# Designing a minibinder against an Rrf2 family regulator

A tryptophan, the only one in the target sequence, sits in a helix at the binding site, among aliphatic, aromatic and charged neighbors. The target is an Rrf2 family transcriptional regulator from the Microgenomates group, possibly a single domain of it.

Target sequence: MLALSRKVDYALIVTSELARQNGNYMSSSDIAKKHGISAKFMDRVLSLLKNGKVVISHEGKLGGYKLSKAANKISVLEIVKAVEGPLISPNCAKTGKCFGKGCNHKIVWTKARESLEKTFESYSLSDLI

Starting binder: GPYLRHYRGYRRFRRDAKRKIEEDMKELLREIRRENRKKGKKGEKEEFAIKVFLFLFSKLFFD

A model of the two together, with the target as the first chain:
């Protein structure tokens, strides 16, 4: 089952905003205020993006967050994986059982995951803005 | 609506990505139907799983 969350939408909002800063830092609170996102949820999204190396942070008065590289070098796949992790779980892992040899659903979910990842990798953040 | 809805690039991405993934899975479905003519009922479970995926994907993509 494919589940893409509001975290993906907010991650794309946040990274698009940071792309508009032209390499300048923007604070978590300023991003949250501008887009009407709760401070707690904004901190969660930015933490995920930082751990995924989509953004970097800097302490201090002029600190905050910025993109780790140019928007045309950041794929949509990188952003989505940072906030969602694995996009599709195998059916047999979800059902708790895989009956018999050649679990027939594995090829379907593997192909779906590959197609989704190849597709998201083909788009950069700059293609979205 | 959300801020991203005003981006022409985002709207195009959402449409084109969905279509690309659906076409990939439809291609897999055609391959499995071809194999089913040779092997019988084993491919019927895979065929059903792809149809379920396509139905759910059309409902849940970015939901």
């Amino acid at each position: 089952m494919l589940a893409l969350s509001r975290k993906v939408d907010y991650a794309l909002i946040v990274t698009s905003e940071l792309a508009r800063q032209n390499g300048n830092y923007m604070s978590s609170s300023d991003i949250a205020k501008k887009h009407g996102i709760s401070a707690k949820f904004m901190d969660r999204v930015l933490s995920l993006l930082k751990n995924g190396k989509v953004v970097i942070s800097h302490e201090g008065k002029l600190g905050g967050y910025k993109l780790s590289k140019a928007a045309n070098k950041i794929s949509v796949l990188e952003i989505v994986k940072a906030v969602e992790g694995p996009l599709i779980s195998p059916n047999c892992a979800k059902t708790g059982k895989c009956f018999g040899k050649g679990c027939n659903h594995k090829i379907v979910w593997t192909k779906a995951r590959e197609s989704l990842e190849k597709t998201f990798e083909s788009y950069s953040l700059s293609d979205l803005i | 609506g959300p801020y991203l809805r005003h981006y022409r690039g985002y709207r195009r991405f959402r449409r084109d990505a969905k279509r690309k993934i659906e076409e990939d899975m439809k291609e897999l479905l055609r391959e499995i139907r071809r194999e089913n003519r040779k092997k019988g009922k084993k491919g019927e479970k895979e065929e059903f799983a792809i149809k379920v995926f396509l139905f759910l994907f059309s409902k849940l993509f970015f939901d």

The structures here are computed, so every effect on binding is a prediction, not a measurement.

The binder has 63 residues and uses two helices. In helix 1, Y10 hydrogen-bonds to target D9, while F13 nestles among target V76, F120, Y123 and L128. In helix 2, A49 and F53 meet the stretch around the tryptophan, target W109. Substitutions always refer to the binder, and each mutant is compared with the baseline, the best design up to that point.

## D16E/K59R/L60Y

D16E/K59R/L60Y is predicted to improve binding. In helix 1, D16 only grazes target Y123, whereas the longer E16 hydrogen-bonds to it. In helix 2, neither K59 nor L60 has a steady partner, but R59 forms a salt bridge with target E84 and Y60 lies against target L116 and F120.

The pose also shifts, bringing binder F48 onto target H105 and taking binder M25 off target K111 and A112. Each new side chain suits its partner, though none can be credited alone. This mutant becomes the baseline.

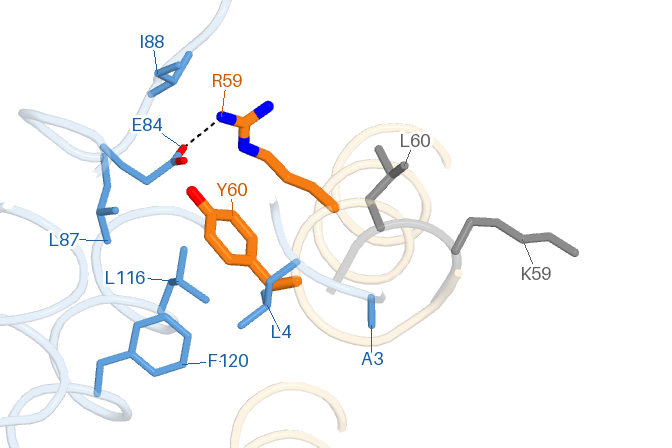
L60Y and K59R near target E84, L116 and F120, with the old binder laid onto the new pose, old side chains gray, new ones orange and target residues blue. Only one of the repeated predictions is pictured each time, with dashes for its possible hydrogen bonds; the text follows the consensus of the predictions, so the two can differ.

## R5F/F13E/F53V

With R5F/F13E/F53V, predicted affinity decreases sharply, and the binder has no reliable placement. In the baseline, R5 makes no steady contact, F53 rests on target A112, and F13 occupies the pocket of target V76, F120, Y123 and L128. Burying a carboxylate in that largely nonpolar pocket is a plausible cost, although the other substitutions may contribute.

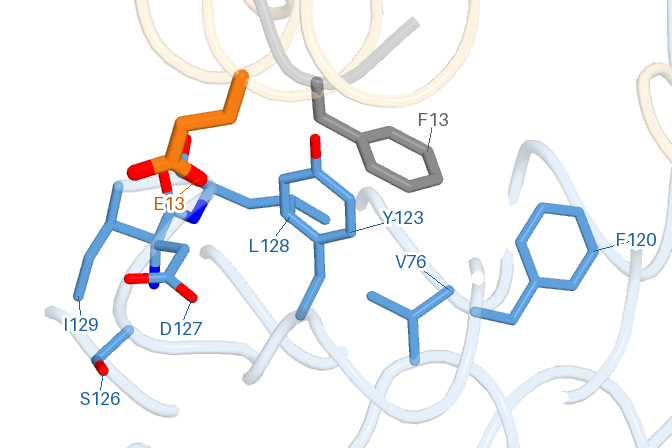
F13E laid onto the earlier pose, near target V76, F120, Y123 and L128.

## G9I/Y60L/F62W

G9I/Y60L/F62W ranks far lower. I9 turns a faint contact with target L128 into a firmer one, L60 still meets target L116 and F120, and W62, in the terminal loop, finds no steady partner. Elsewhere, binder F55 leaves target W109 and binder L56 leaves target A112. A loosening of helix 2 may outweigh the gain at position 9.

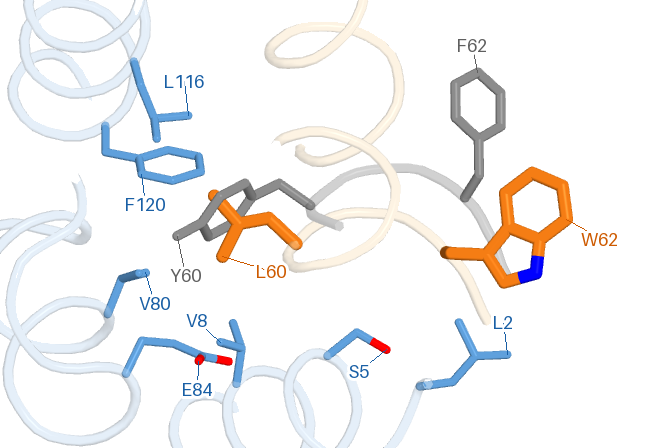
Y60L and F62W near target L2, L116 and F120.

## F62P

Predicted affinity increases with F62P. F62 only brushes target L2 and L4, and P62 has no steady contact, so the contacts do not explain the gain. Proline may help by restricting the loop's backbone. The substitution is carried forward, making the baseline D16E/K59R/L60Y/F62P.

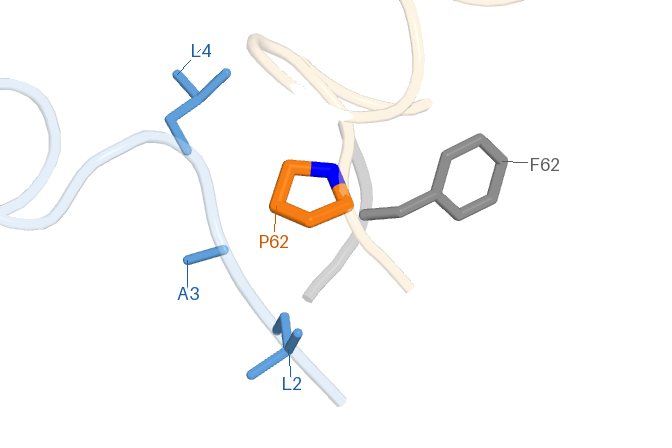
F62P beside target L2, A3 and L4.

## F13L/F48L/V52P

Under F13L/F48L/V52P the modelled interface deteriorates greatly, and the pose shifts. L13 keeps target V76, Y123 and L128 but misses F120. F48 lies against target H105, V108 and W109, while L48 only skims V108. P52 retains valine's contacts with target V108 and W109, but proline lacks the amide hydrogen that helical hydrogen bonding needs. Both an underfilled pocket and a strained helix 2 could contribute.

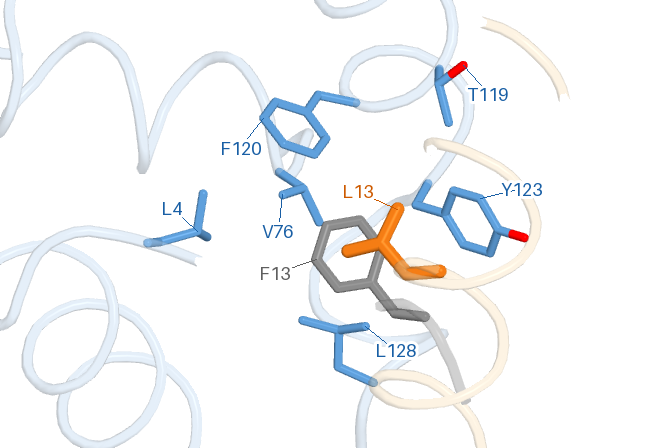
F13L among target V76, F120, Y123 and L128.

## Y3S

Y3S leaves predicted binding about the same. Y3, near the start of helix 1, has only a glancing contact with target K34, and S3 has no steady one. Losing a whole ring at no evident cost suggests that this position is peripheral. The baseline keeps Y3.

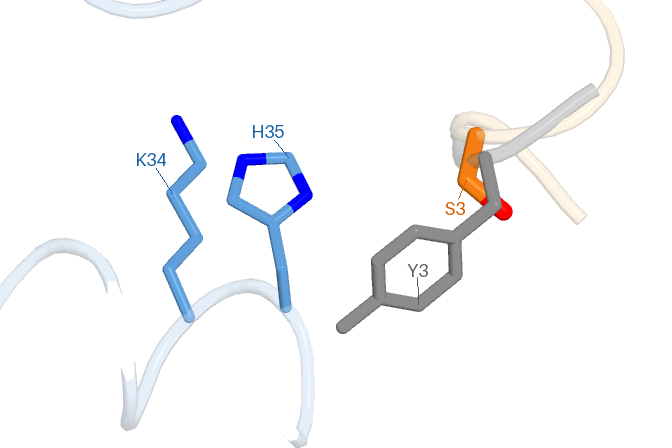
Y3S near target K34 and H35.

## R12F/F13Q/L56T

R12F/F13Q/L56T is predicted to bind much worse, and no dependable pose emerges. In the baseline, R12 hydrogen-bonds to the backbone of target D127, a bond that a phenylalanine side chain cannot make. F13 fills its pocket, and L56 contacts target I88, A112 and L116. Glutamine and threonine make both positions more polar, so the mutant probably weakens both helices' hold at once.

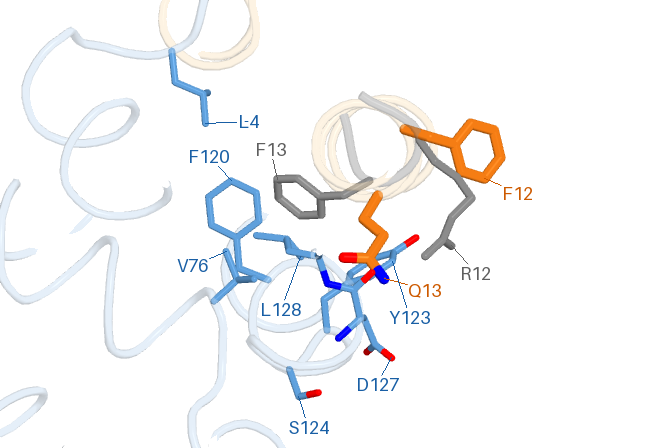
F13Q and R12F laid onto the earlier pose, near target F120, Y123, D127 and L128.

## F48L

On its own, F48L ranks level with the baseline and is not adopted. Leucine keeps target H105 and V108, gives up W109 and picks up F99. Position 48 apparently can do without a ring, which suggests that the large drop with F13L/F48L/V52P involves the other substitutions.

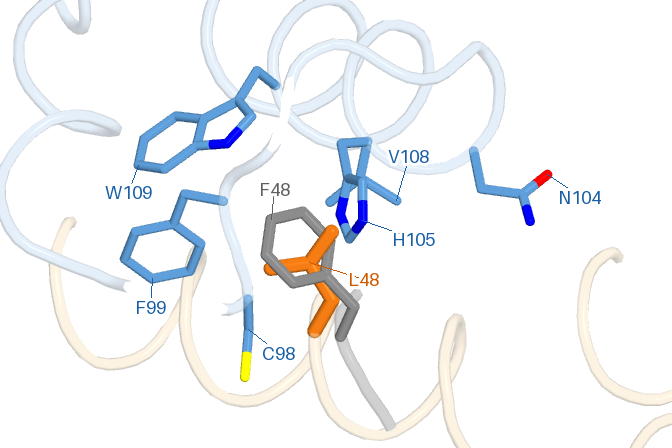
F48L near target F99, H105, V108 and W109.

## A17V/A49R/D63R

A17V/A49R/D63R is predicted to impair binding severely, leaving the pose uncertain. In the baseline, A17 lightly touches target T119, F120 and Y123, A49 sits against target V108, and terminal D63 has no steady partner. Both alanines face the target, so branched valine or long, charged arginine may crowd the interface.

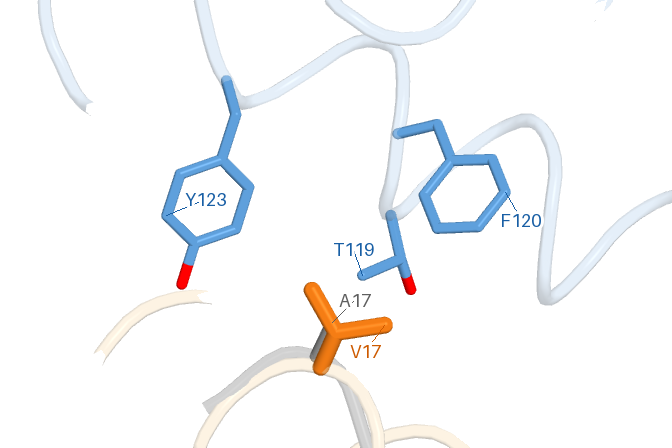
A17V facing target T119, F120 and Y123.

## Y7Q

Predicted affinity is essentially unchanged by Y7Q. Helix 1 trades the contact between Y7 and target I13 for a faint one between Q7 and target R20. The ring's contact therefore seems dispensable, but glutamine offers no advantage, and Y7 stays.

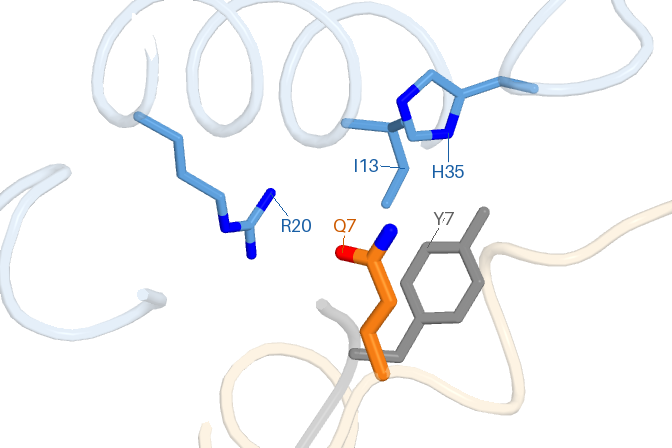
Y7Q near target I13, R20 and H35.

## R12M/Y60F/P62D

R12M/Y60F/P62D ranks lower. M12 loses the hydrogen bond to the backbone of target D127, and D62 just grazes target L2. F60 keeps target L116 and F120 and adds V8, V80, E84 and L87, while binder L56 slips off target L116. Wider contact at one position does not ensure a better design: the lost hydrogen bond or the lost proline may cost more.

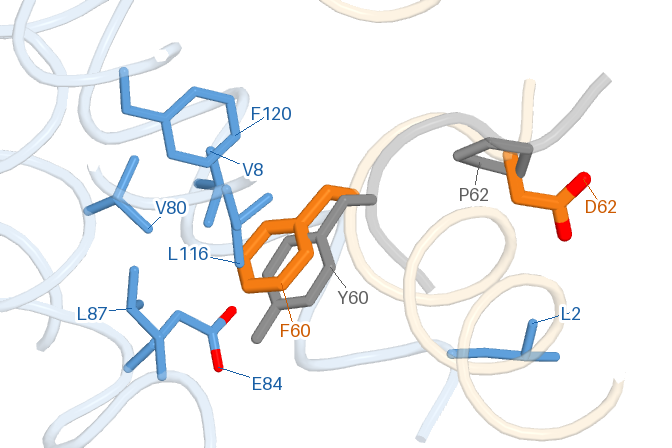
Y60F and P62D near target L2, V80, L116 and F120.

## F13Y/F48L/P62M

The modelled interface deteriorates with F13Y/F48L/P62M. Y13 stays on target V76, Y123 and L128 but loses F120, and neither L48 nor M62 has a steady contact. The pose shifts, separating binder F55 from target W109 and binder L56 from target A112. Since F48L alone is neutral, suspicion falls on the added hydroxyl in the pocket or the removal of proline.

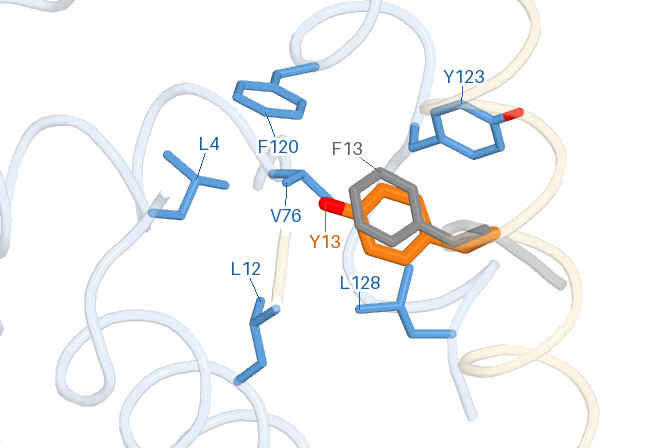
F13Y among target V76, F120, Y123 and L128.

## Y10K/K20R/F48W

Y10K/K20R/F48W is predicted to bind worse. K10 replaces tyrosine's hydrogen bond to target D9 with a salt bridge and touches target L12 and I13. R20 stays on target T119 but hydrogen-bonds to S122 instead of Y123. W48 keeps target H105 and V108, exchanging W109 for C98 and F99. These contacts look reasonable and leave the decline unexplained. The baseline stands.

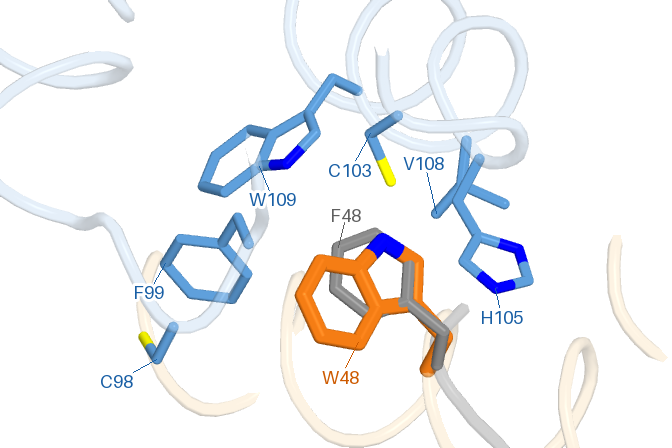
F48W near target C98, F99, H105, V108 and W109.

## Y60M

Predicted affinity decreases with Y60M. Tyrosine covers target L116 and F120, whereas methionine makes only slight contact with L116. Binder L56 also loses target I88 and L116, and binder R12 loses its bond to target D127. This single substitution supports a role for Y60, whose broad, rigid ring may seat the binder better than a flexible chain does.

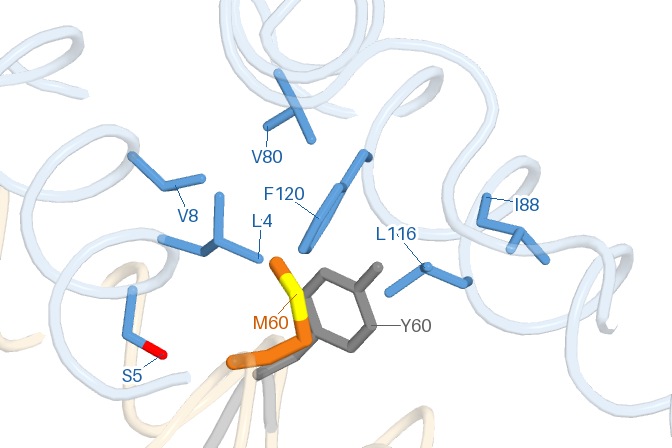
Y60M near target V80, I88, L116 and F120.

## F61A

F61A ranks far below the baseline. F61 reaches from the terminal loop to target F120. A61 instead touches target L2 and forms a backbone-to-backbone hydrogen bond with target A3. The pose shifts, and binder F53 and L56 both leave target A112. The ring appears to hold the binder in register, and the new hydrogen bond does not compensate for its loss.

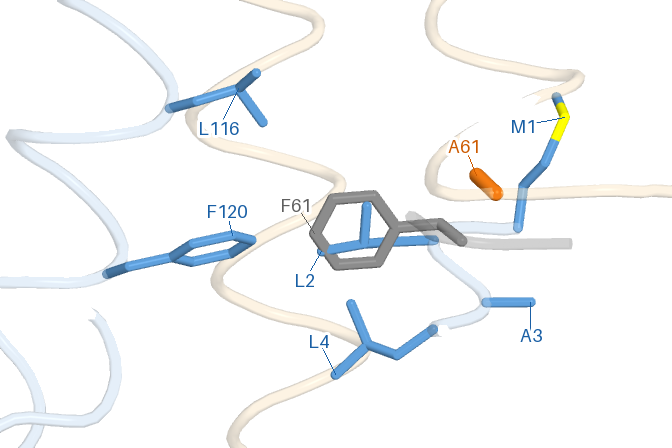
F61A near target L2, A3 and F120.

## A49L

A49L is predicted to impair binding. Leucine contacts target V108 just as alanine does, but farther along helix 2, F53 and L56 lose target A112. Gains elsewhere, such as binder M25 reaching that same residue, do not make up the difference. The larger side chain probably props the helix away, an inference that also fits the A49R mutant.

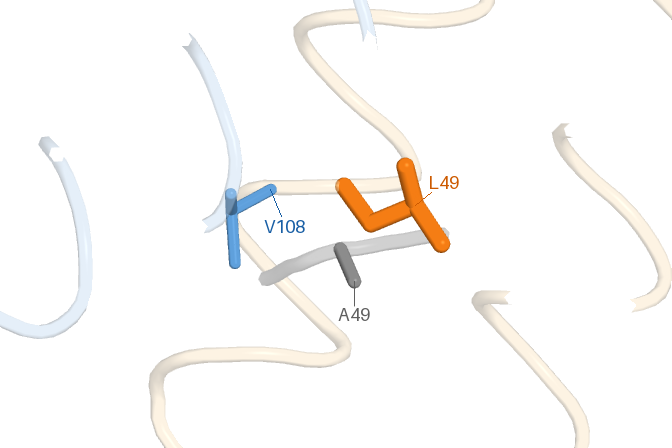
A49L against target V108.

## A49G/L56I/R59K

With A49G/L56I/R59K, the design is predicted to bind worse. G49 makes only weak contact with target H105 and V108. I56 meets target M1 in place of I88, A112 and L116, and K59 lacks the salt bridge to target E84. In the shifted pose, binder F48 also leaves target H105, V108 and W109. Glycine and β-branched isoleucine favor helices less than the residues they replace, which may help unseat helix 2.

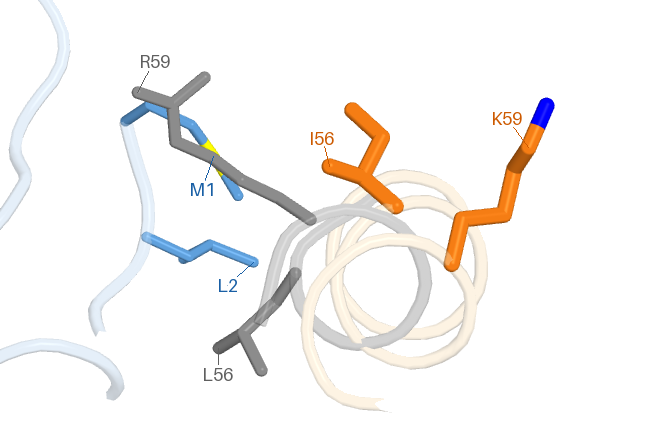
L56I and R59K near target M1 and L2, with the old binder laid onto the new pose.

## E16Y/A49R/F53L

The modelled interface deteriorates sharply with E16Y/A49R/F53L, and the binder cannot be placed with confidence. The substitutions replace the glutamate that bonds to target Y123, the alanine against target V108 and the ring on target A112. Both A49R mutants lack a reliable pose, consistent with limited room at position 49, although neither isolates arginine's effect.

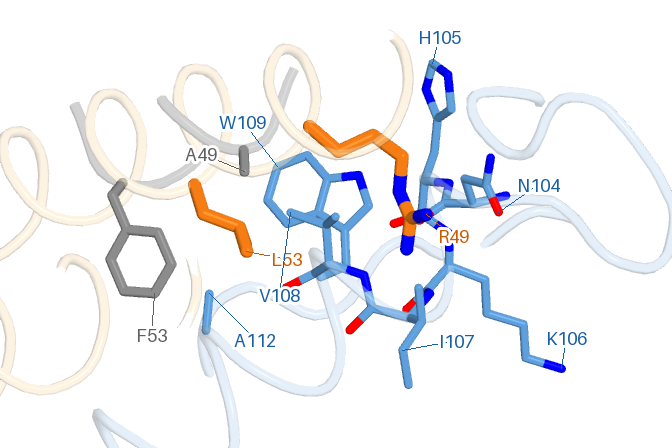
F53L and A49R laid onto the earlier pose, near target V108, W109 and A112.

## Y3H

Y3H makes no appreciable difference to predicted binding. Histidine loses the faint contact with target K34 and finds no steady replacement, while binder L4 gains target D9. As with serine, position 3 seems tolerant, and the baseline is retained.

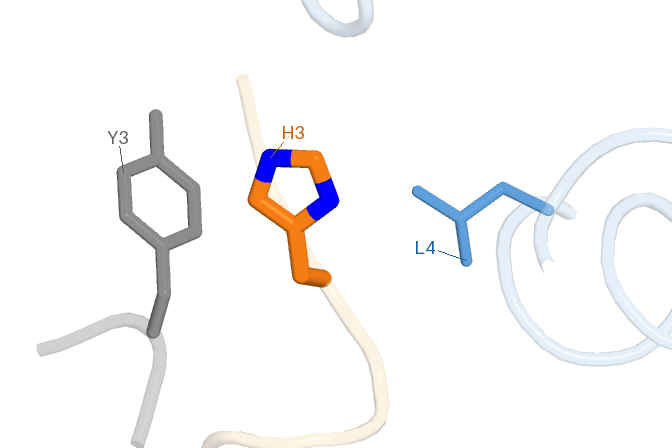
Y3H near target L4, with the old binder laid onto the new pose.

## The best design

The best design overall carries D16E/K59R/L60Y/F62P. It is predicted to bind far better than the starting binder, and its interface is modelled with confidence.

Final binder: GPYLRHYRGYRRFRREAKRKIEEDMKELLREIRRENRKKGKKGEKEEFAIKVFLFLFSRYFPD

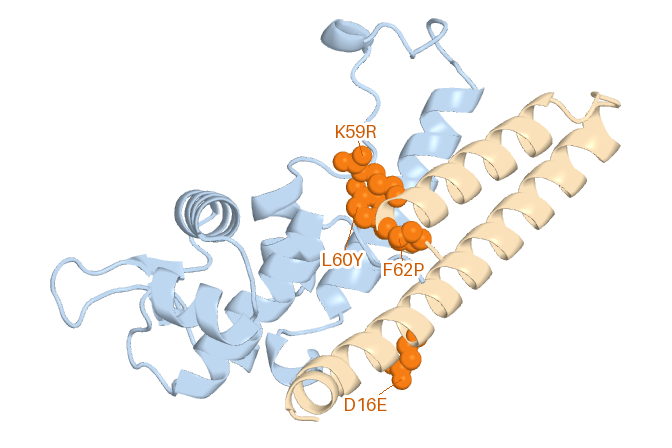
The final complex, with the target pale blue, the binder pale orange and side chains that differ from the start as orange spheres.

## What this target wants from a binder

The predictions favor aromatic side chains around target F120. Single substitutions support binder F61 most strongly, followed by Y60, which also covers target L116. Phenylalanine is favored at binder position 13, among target V76, F120, Y123 and L128. Every mutant that replaces it ranks lower, though each also carries other substitutions.

Along target V108, W109 and A112, the predictions favor a close-fitting, nonpolar helix face. Binder position 49 does best with alanine, position 48 accepts phenylalanine or leucine, and V52, F53, F55 and L56 complete the surface. Loss of contact between binder L56 and target A112 recurs among lower-ranked mutants.

Around this core, the favored design pairs binder R59 with target E84, binder E16 and K20 with target Y123, binder R12 with the backbone of target D127, and binder Y10 with target D9. None of these polar pairs is tested alone. Proline is favored at binder position 62 despite having no steady contact, while positions 3 and 7 tolerate the polar replacements tried.

The predictions argue against removing the rings at binder positions 60 and 61 or adding bulk at 49. More tentatively, they disfavor polar groups at 13 and helix-breaking residues within helix 2.